Reading a minibinder's interface with a DUF433 protein

Our target is a bacterial protein containing a DUF433 domain, and the sequence we use may be just one domain of it. Its binding site is built from helices and loops, where aromatic and aliphatic side chains mix with polar and charged ones.

Here is the target: MPIVSPKIYHPHIIRDPNVCGGSPVIAGSRFPVRSVVHYVLHLGLTPEEMVEKFPHLTLSKVYDALAYYYDNTDEITEDIADNTEEDLHRQFDPSHEQTQTLPR

And here is the starting minibinder, 64 residues long: QSRKERIVERLYRRYRRLLDAAIKADPGISPKDAYDALETVYELAKKNPEFFRGYFEDVINFLA

Folding the sequences together gives this model.
């Protein structure tokens, strides 16, 4: 009986240009894949701790976000880098040349 | 207290106020879940000096 290779799907991950600038997010929310990757792989939370801390997430959603990352590593790595403290520091510095774009 | 710690504390206070208002306006929001998520991201931000802009936005983003 032949074994057919399944297509790679991430059923809990969506991309919408109007949501987080098109960054991949967990369906039914705006919670980005980059955040799951950062908390679990950079900061050392387990998927179980993620679900405990963010109860709207489920283990299937967390593992799907991690699987998406391993299938799209460069994309998510860049997305994390675009949301680093360096960018936040520039946005909050009152001496920055783009003053009209600062506070809300 | 370092510059990064002051920025993290300022963001915490801002998002705490936003969360207080959201909870008052929307009875579908669990206050426990909202405040627990906020405290979680605050602790992560304090312990990890690389500030990741999404910490506090993630709290808002998980609330429906």
């Amino acid at each position: 009986m032949p074994i057919v290779s399944p297509k790679i799907y991430h059923p809990h991950i969506i991309r919408d240009p109007n949501v987080c600038g098109g960054s991949p997010v967990i369906a039914g929310s705006r919670f980005p894949v980059r955040s799951v990757v950062h908390y679990v792989l950079h900061l050392g939370l387990t998927p179980e701790e993620m679900v405990e801390k963010f109860p709207h997430l489920t283990l299937s959603k967390v593992y799907d976000a991690l699987a998406y990352y391993y299938d799209n590593t460069d994309e998510i790595t860049e997305d994390i880098a675009d949301n680093t403290e360096e960018d936040l520091h520039r946005q909050f510095d009152p001496s920055h040349e783009q003053t009209q774009t600062l506070p809300r | 207290q370092s510059r990064k710690e002051r920025i993290v504390e300022r963001l915490y206070r801002r998002y705490r106020r936003l969360l207080d208002a959201a909870i008052k306006a929307d009875p579908g929001i669990s206050p426990k879940d909202a405040y627990d998520a906020l405290e979680t991201v605050y602790e992560l931000a304090k312990k990890n000096p690389e500030f990741f802009r999404g910490y506090f936005e993630d709290v808002i983003n998980f609330l429906a």

Every structure and binding outcome here is a computational estimate, and none has been measured. We compare each candidate with the best design so far, which we call the template.

1. If F52Q is introduced into the binder, predicted binding weakens sharply. The phenylalanine, in helix 3, rests against target R34, S35, H38 and N83, and with glutamine the binder cannot be placed reliably. A flexible amide presumably cannot replace the ring's broad surface, so we keep F52.

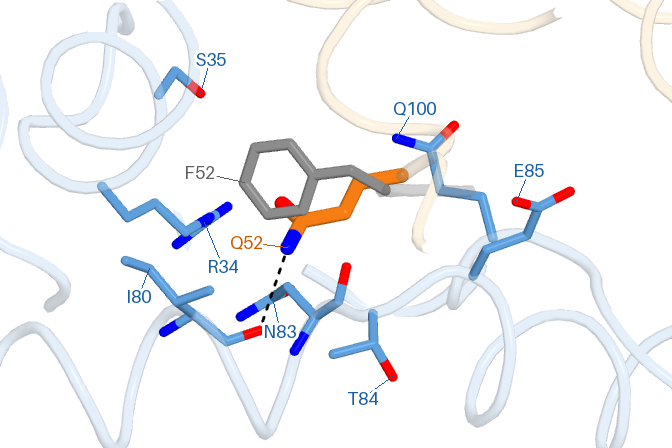
F52Q, with the old side chain in gray, the new in orange, and target residues including R34, S35 and N83 in blue. These views use one predicted model apiece and draw its polar contacts as dashes; some don't hold up in repeat predictions, and the text doesn't count them.

2. R53T probably impairs binding, according to the prediction. This helix 3 arginine lies against target N83, and their backbones share a hydrogen bond. Threonine leaves the binding mode uncertain, perhaps because its short, branched side chain suits the helix poorly. R53 stays.

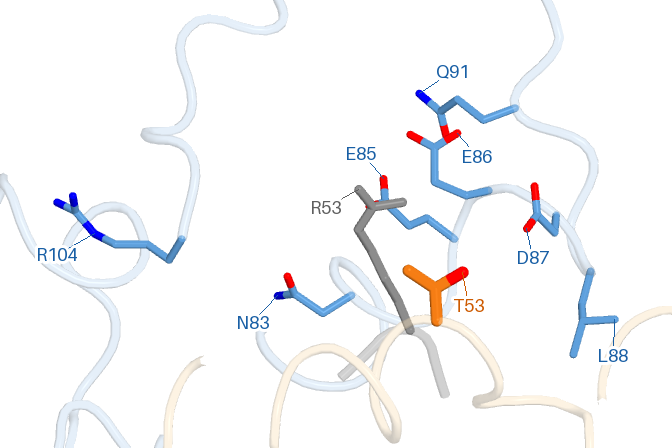
R53T, shown with target residues including N83, E85 and L88.

3. F51D is a predicted loss for binding. From the loop before helix 3, the phenylalanine contacts target E85 and L88 and makes a backbone hydrogen bond to E85. Aspartate yields no dependable complex, plausibly because it replaces nonpolar surface with negative charge beside a glutamate. We discard it.

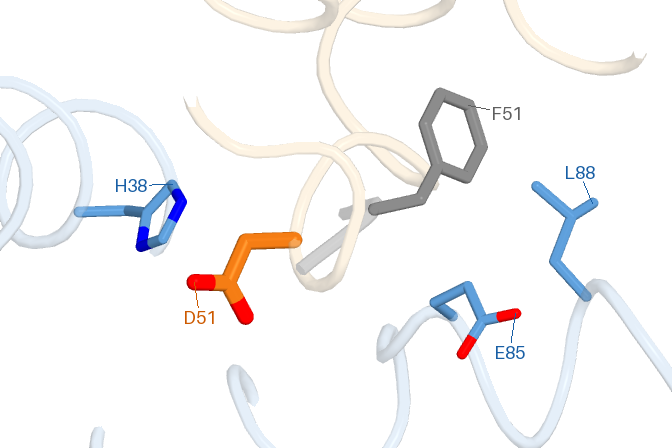
F51D laid onto the earlier design's pose, with target H38, E85 and L88.

4. For T40F, the computed binding outlook is positive. Threonine, in helix 2, meets only target K53, whereas phenylalanine also reaches Y39, L45 and F54. Binder F51 gives up target L88, and binder F52 gives up target R34 and S35, but seating a ring among those nonpolar side chains seems to outweigh the losses. This candidate becomes the template.

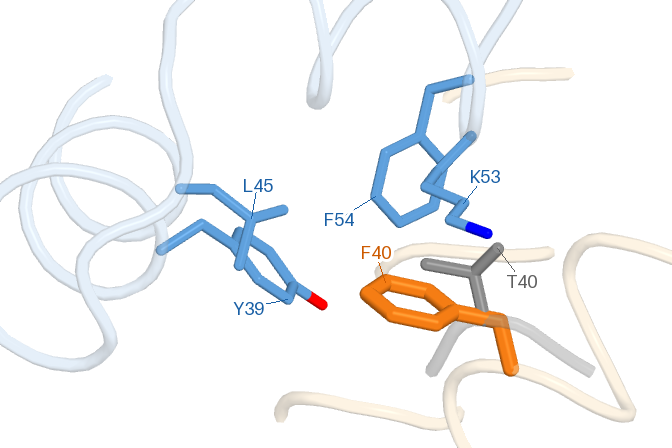
T40F, with target Y39, L45, K53 and F54.

5. If we introduce A64M, binding is expected to stay about the same. At the binder's C-terminus, alanine and methionine both touch target R30. The longer chain finds no additional partner, and the template stands.

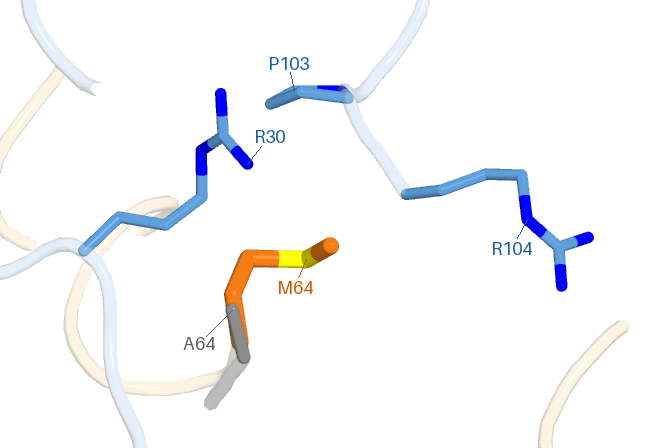
A64M, with target R30, P103 and R104.

6. F40I probably impairs binding severely, as modelled. We remove the helix 2 ring that meets target Y39, L45, K53 and F54, and no trustworthy placement remains. Isoleucine is hydrophobic too, which suggests that the ring's reach and flat shape matter. We keep F40.

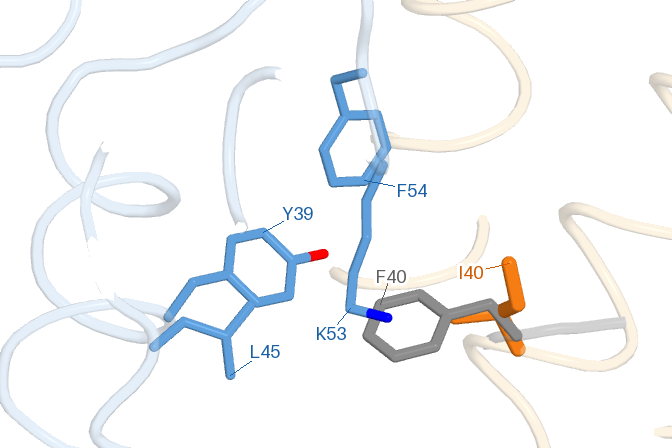
F40I, with target Y39, L45, K53 and F54.

7. R3M is predicted to be binding-neutral. In the current template, this helix 1 arginine has no lasting contact with the target, and methionine makes none either. The binder repositions without benefit, so we leave the swap behind.

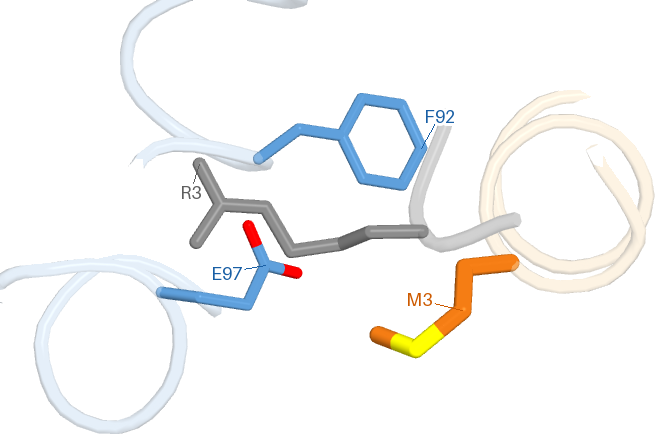
R3M, with the old binder laid onto the new pose, and target F92 and E97.

8. For R6K, the predicted binding outlook is neutral. The swap preserves a positive charge on helix 1, and neither side chain consistently reaches the target. The template is unchanged.

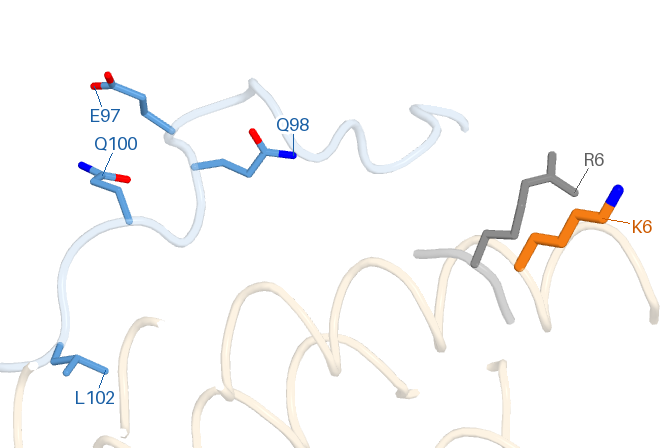
R6K, with target E97, Q98, Q100 and L102.

9. If F51V goes into the binder, modelled binding holds roughly level. The loop phenylalanine now leans on target H38, while valine only grazes H38 and T84. The binder moves and its Y55 loses target L43, yet a smaller nonpolar residue appears adequate. With nothing gained, F51 stays.

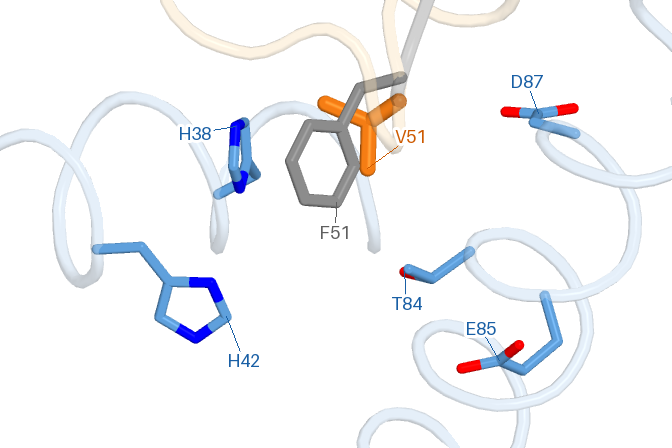
F51V, with target residues including H38, T84 and E85.

10. F40E probably weakens binding, by our computed estimate. Glutamate trades the ring's packing for a salt bridge to target K53, and the binder shifts. On helix 1, I7 meets target L88, L11 meets target E85, and R14 pairs with target D87. But on helix 2, D33 loses target P55, and A37 and V41 lose target F54. The new contacts apparently cannot repay that loss, so we keep F40.

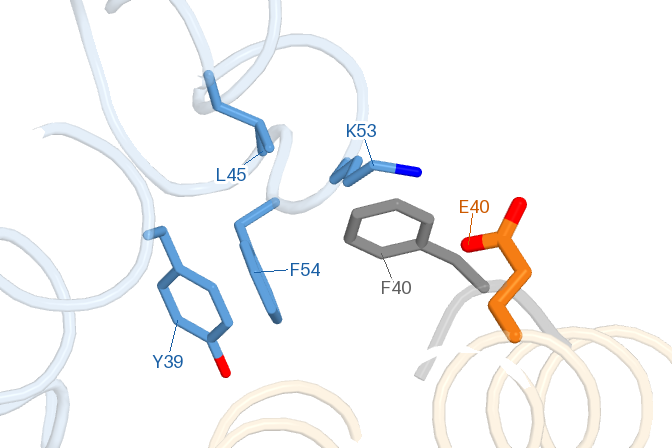
F40E, with target Y39, L45, K53 and F54.

11. F40R is a large predicted loss for binding. Without the ring against target Y39, L45, K53 and F54, the complex has no convincing arrangement. Arginine has length, but its charge is probably unwelcome among nonpolar groups and beside a lysine. We set it aside.

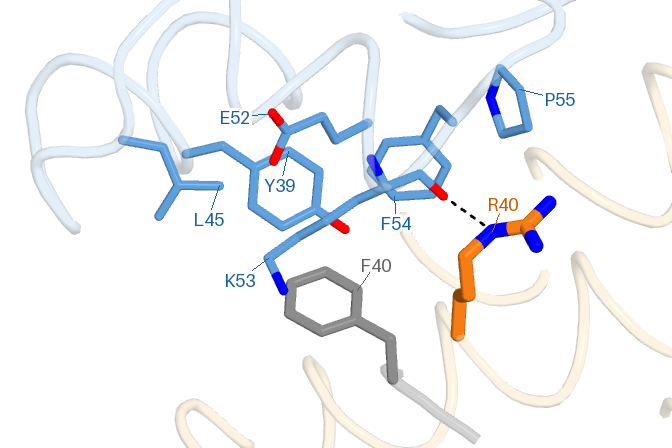
F40R, with target residues including Y39, L45, K53 and F54.

12. For D58A, the computed binding outlook is strongly negative. This helix 3 aspartate nestles against target F31, Y39 and F54 and hydrogen-bonds to S35 and Y39. Alanine cannot make those side-chain bonds, and the binder's position becomes uncertain. We infer that D58 is a polar anchor, and retain it.

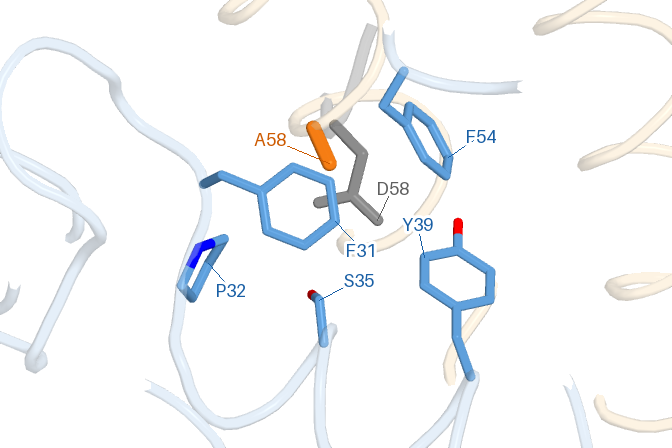
D58A, with target residues including F31, S35 and Y39.

13. If we introduce I7L, predicted binding is essentially unchanged. The binder settles differently, but neither isomer maintains a target contact from this helix 1 position. We keep the template.

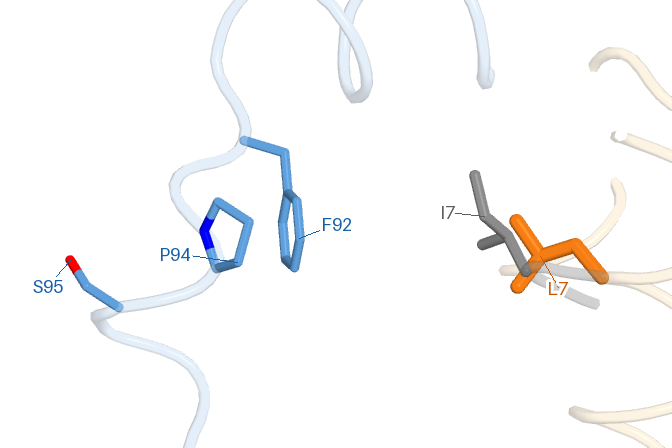
I7L, with target F92, P94 and S95.

14. F62R probably impairs binding, the prediction says. The helix 3 phenylalanine fits against target F31, F54, P55 and H56, while arginine keeps only H56, adding a hydrogen bond to it. As the binder shifts, its F52 reaches target L88 and its N61 hydrogen-bonds to the backbone of target R30. However, its A37 loses target F54 and its F40 loses target Y39. Polar bonds seem a poor exchange for this aromatic packing, so F62 stays.

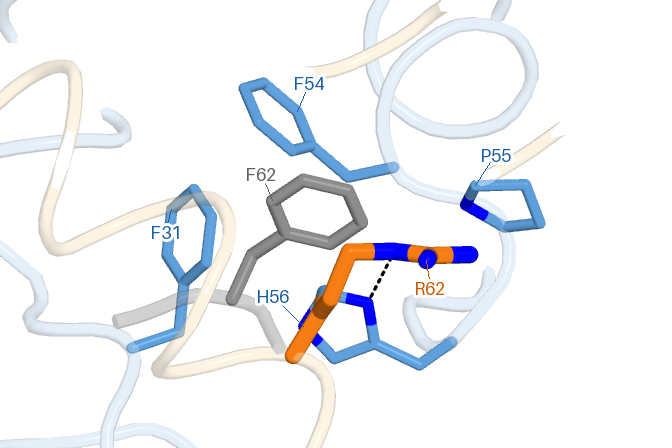
F62R, with target F31, F54, P55 and H56.

15. A64P is a predicted gain for binding. The terminal residue switches partners from target R30 to H56, and binder N61 gains a contact with target F31. Proline restricts the backbone, which may hold the end of the chain against these target loops. We carry it forward in the template.

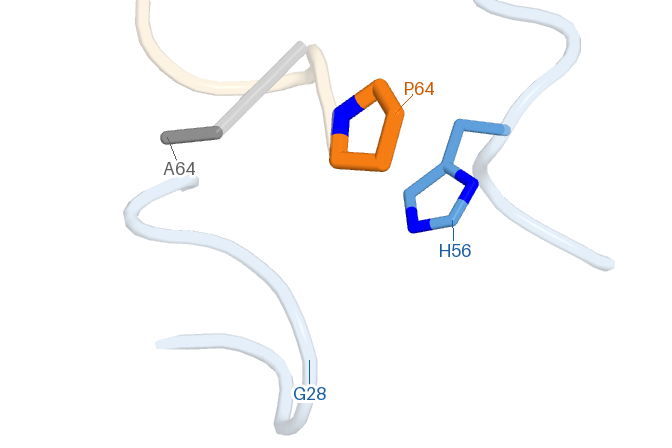
A64P, with the old binder laid onto the new pose, and target G28 and H56.

16. For F51L, the modelled binding outlook is neutral. In this template the loop phenylalanine contacts target H38 and T84, and leucine merely brushes T84. The binder shifts and its E50 loses a backbone hydrogen bond to target E85. The contacts do not explain why this costs so little. We retain F51.

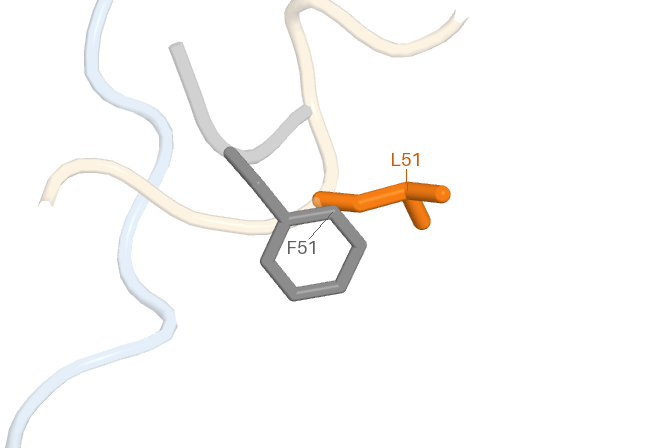
F51L, with the old binder laid onto the new pose and no target residue near enough to draw.

17. If D58N is introduced, binding is expected to weaken. Asparagine keeps the helix 3 contacts with target F31, Y39 and F54, and the hydrogen bonds to S35 and Y39. Still, the binder moves and its N61 loses target F31. A charged carboxylate may accept those bonds more strongly than an amide, though the contacts alone cannot tell us. D58 stays.

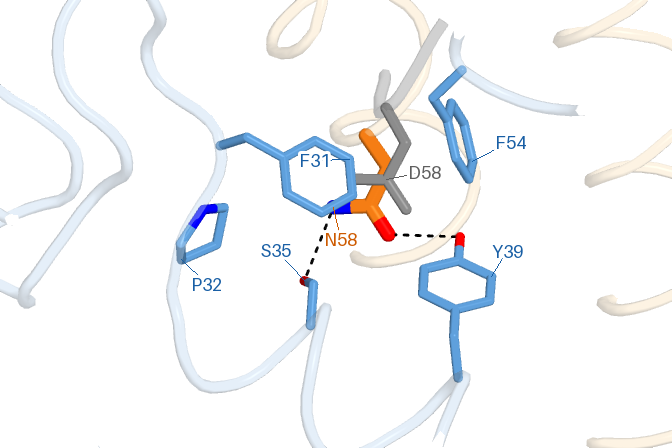
D58N, with target residues including F31, S35 and Y39.

18. A37R probably damages binding badly, as computed. The small helix 2 alanine sits against target F54. Arginine keeps that contact and hydrogen-bonds to the backbone of target K53, but the binder shifts: its D33 loses target P55, and its F40 loses target Y39 and F54. The added bulk seems to pry the helix away, so we keep alanine.

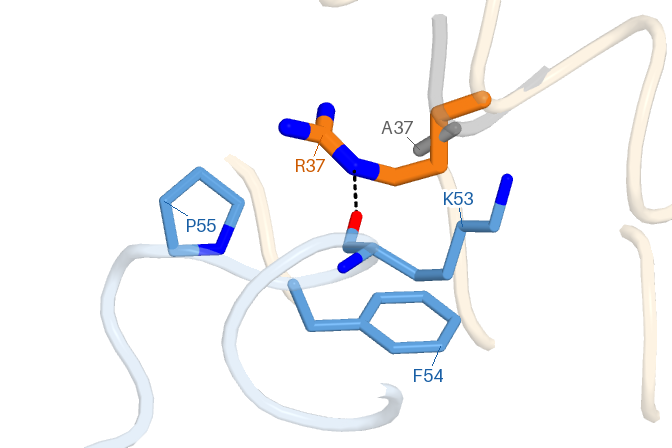
A37R, with target K53, F54 and P55.

19. G54M is a computed gain for binding. The binder's glycine, in helix 3, only skims target E85. Methionine lies against target H38, and binder E50 picks up a contact with target T84. The side chain likely helps by covering the histidine ring, and it may also steady the helix. This candidate becomes the template.

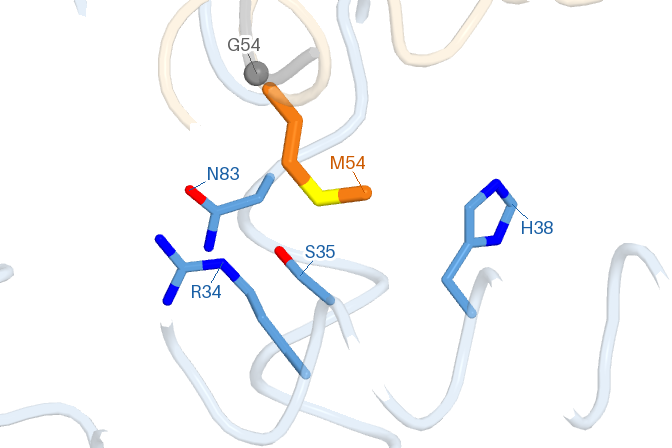
G54M, with target R34, S35, H38 and N83.

The best design in the series thus carries T40F, G54M and A64P. Its predicted binding is far better than the starting design's, and its interface is modelled with confidence.

Here is its sequence: QSRKERIVERLYRRYRRLLDAAIKADPGISPKDAYDALEFVYELAKKNPEFFRMYFEDVINFLP

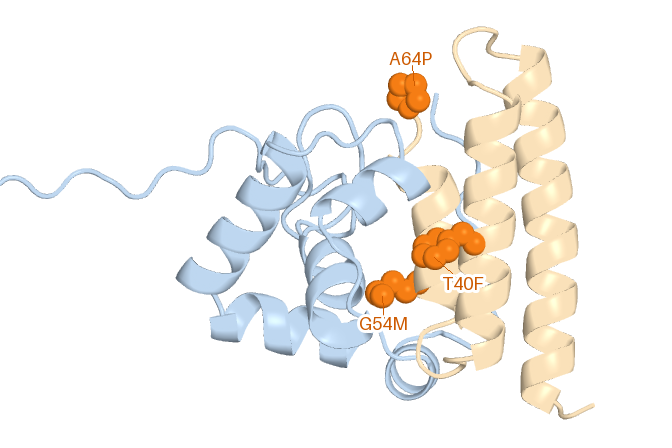
The whole final complex, with the target in pale blue, the binder in pale orange, and the side chains changed by T40F, G54M and A64P as orange spheres.

So what does this target want? The predictions favor an interface carried by binder helices 2 and 3. They favor aromatic rings at binder 40, against target Y39, L45, K53 and F54, and at binder 62, against target F31, F54, P55 and H56. They prefer a small alanine at binder 37, and aspartate at binder 58 to hydrogen-bond with target S35 and Y39.

Around that core, they favor methionine at binder 54 against target H38, proline at binder 64 against target H56, and keeping binder F52 and R53, which both end up against target E85, the arginine in a salt bridge. Binder 51 tolerates smaller nonpolar residues, and the helix 1 swaps we tried make little difference. The predictions argue against aspartate at binder 51, isoleucine at 40, arginine at 37, and charged replacements for the rings at 40 and 62, even when these offer a new salt bridge or hydrogen bond.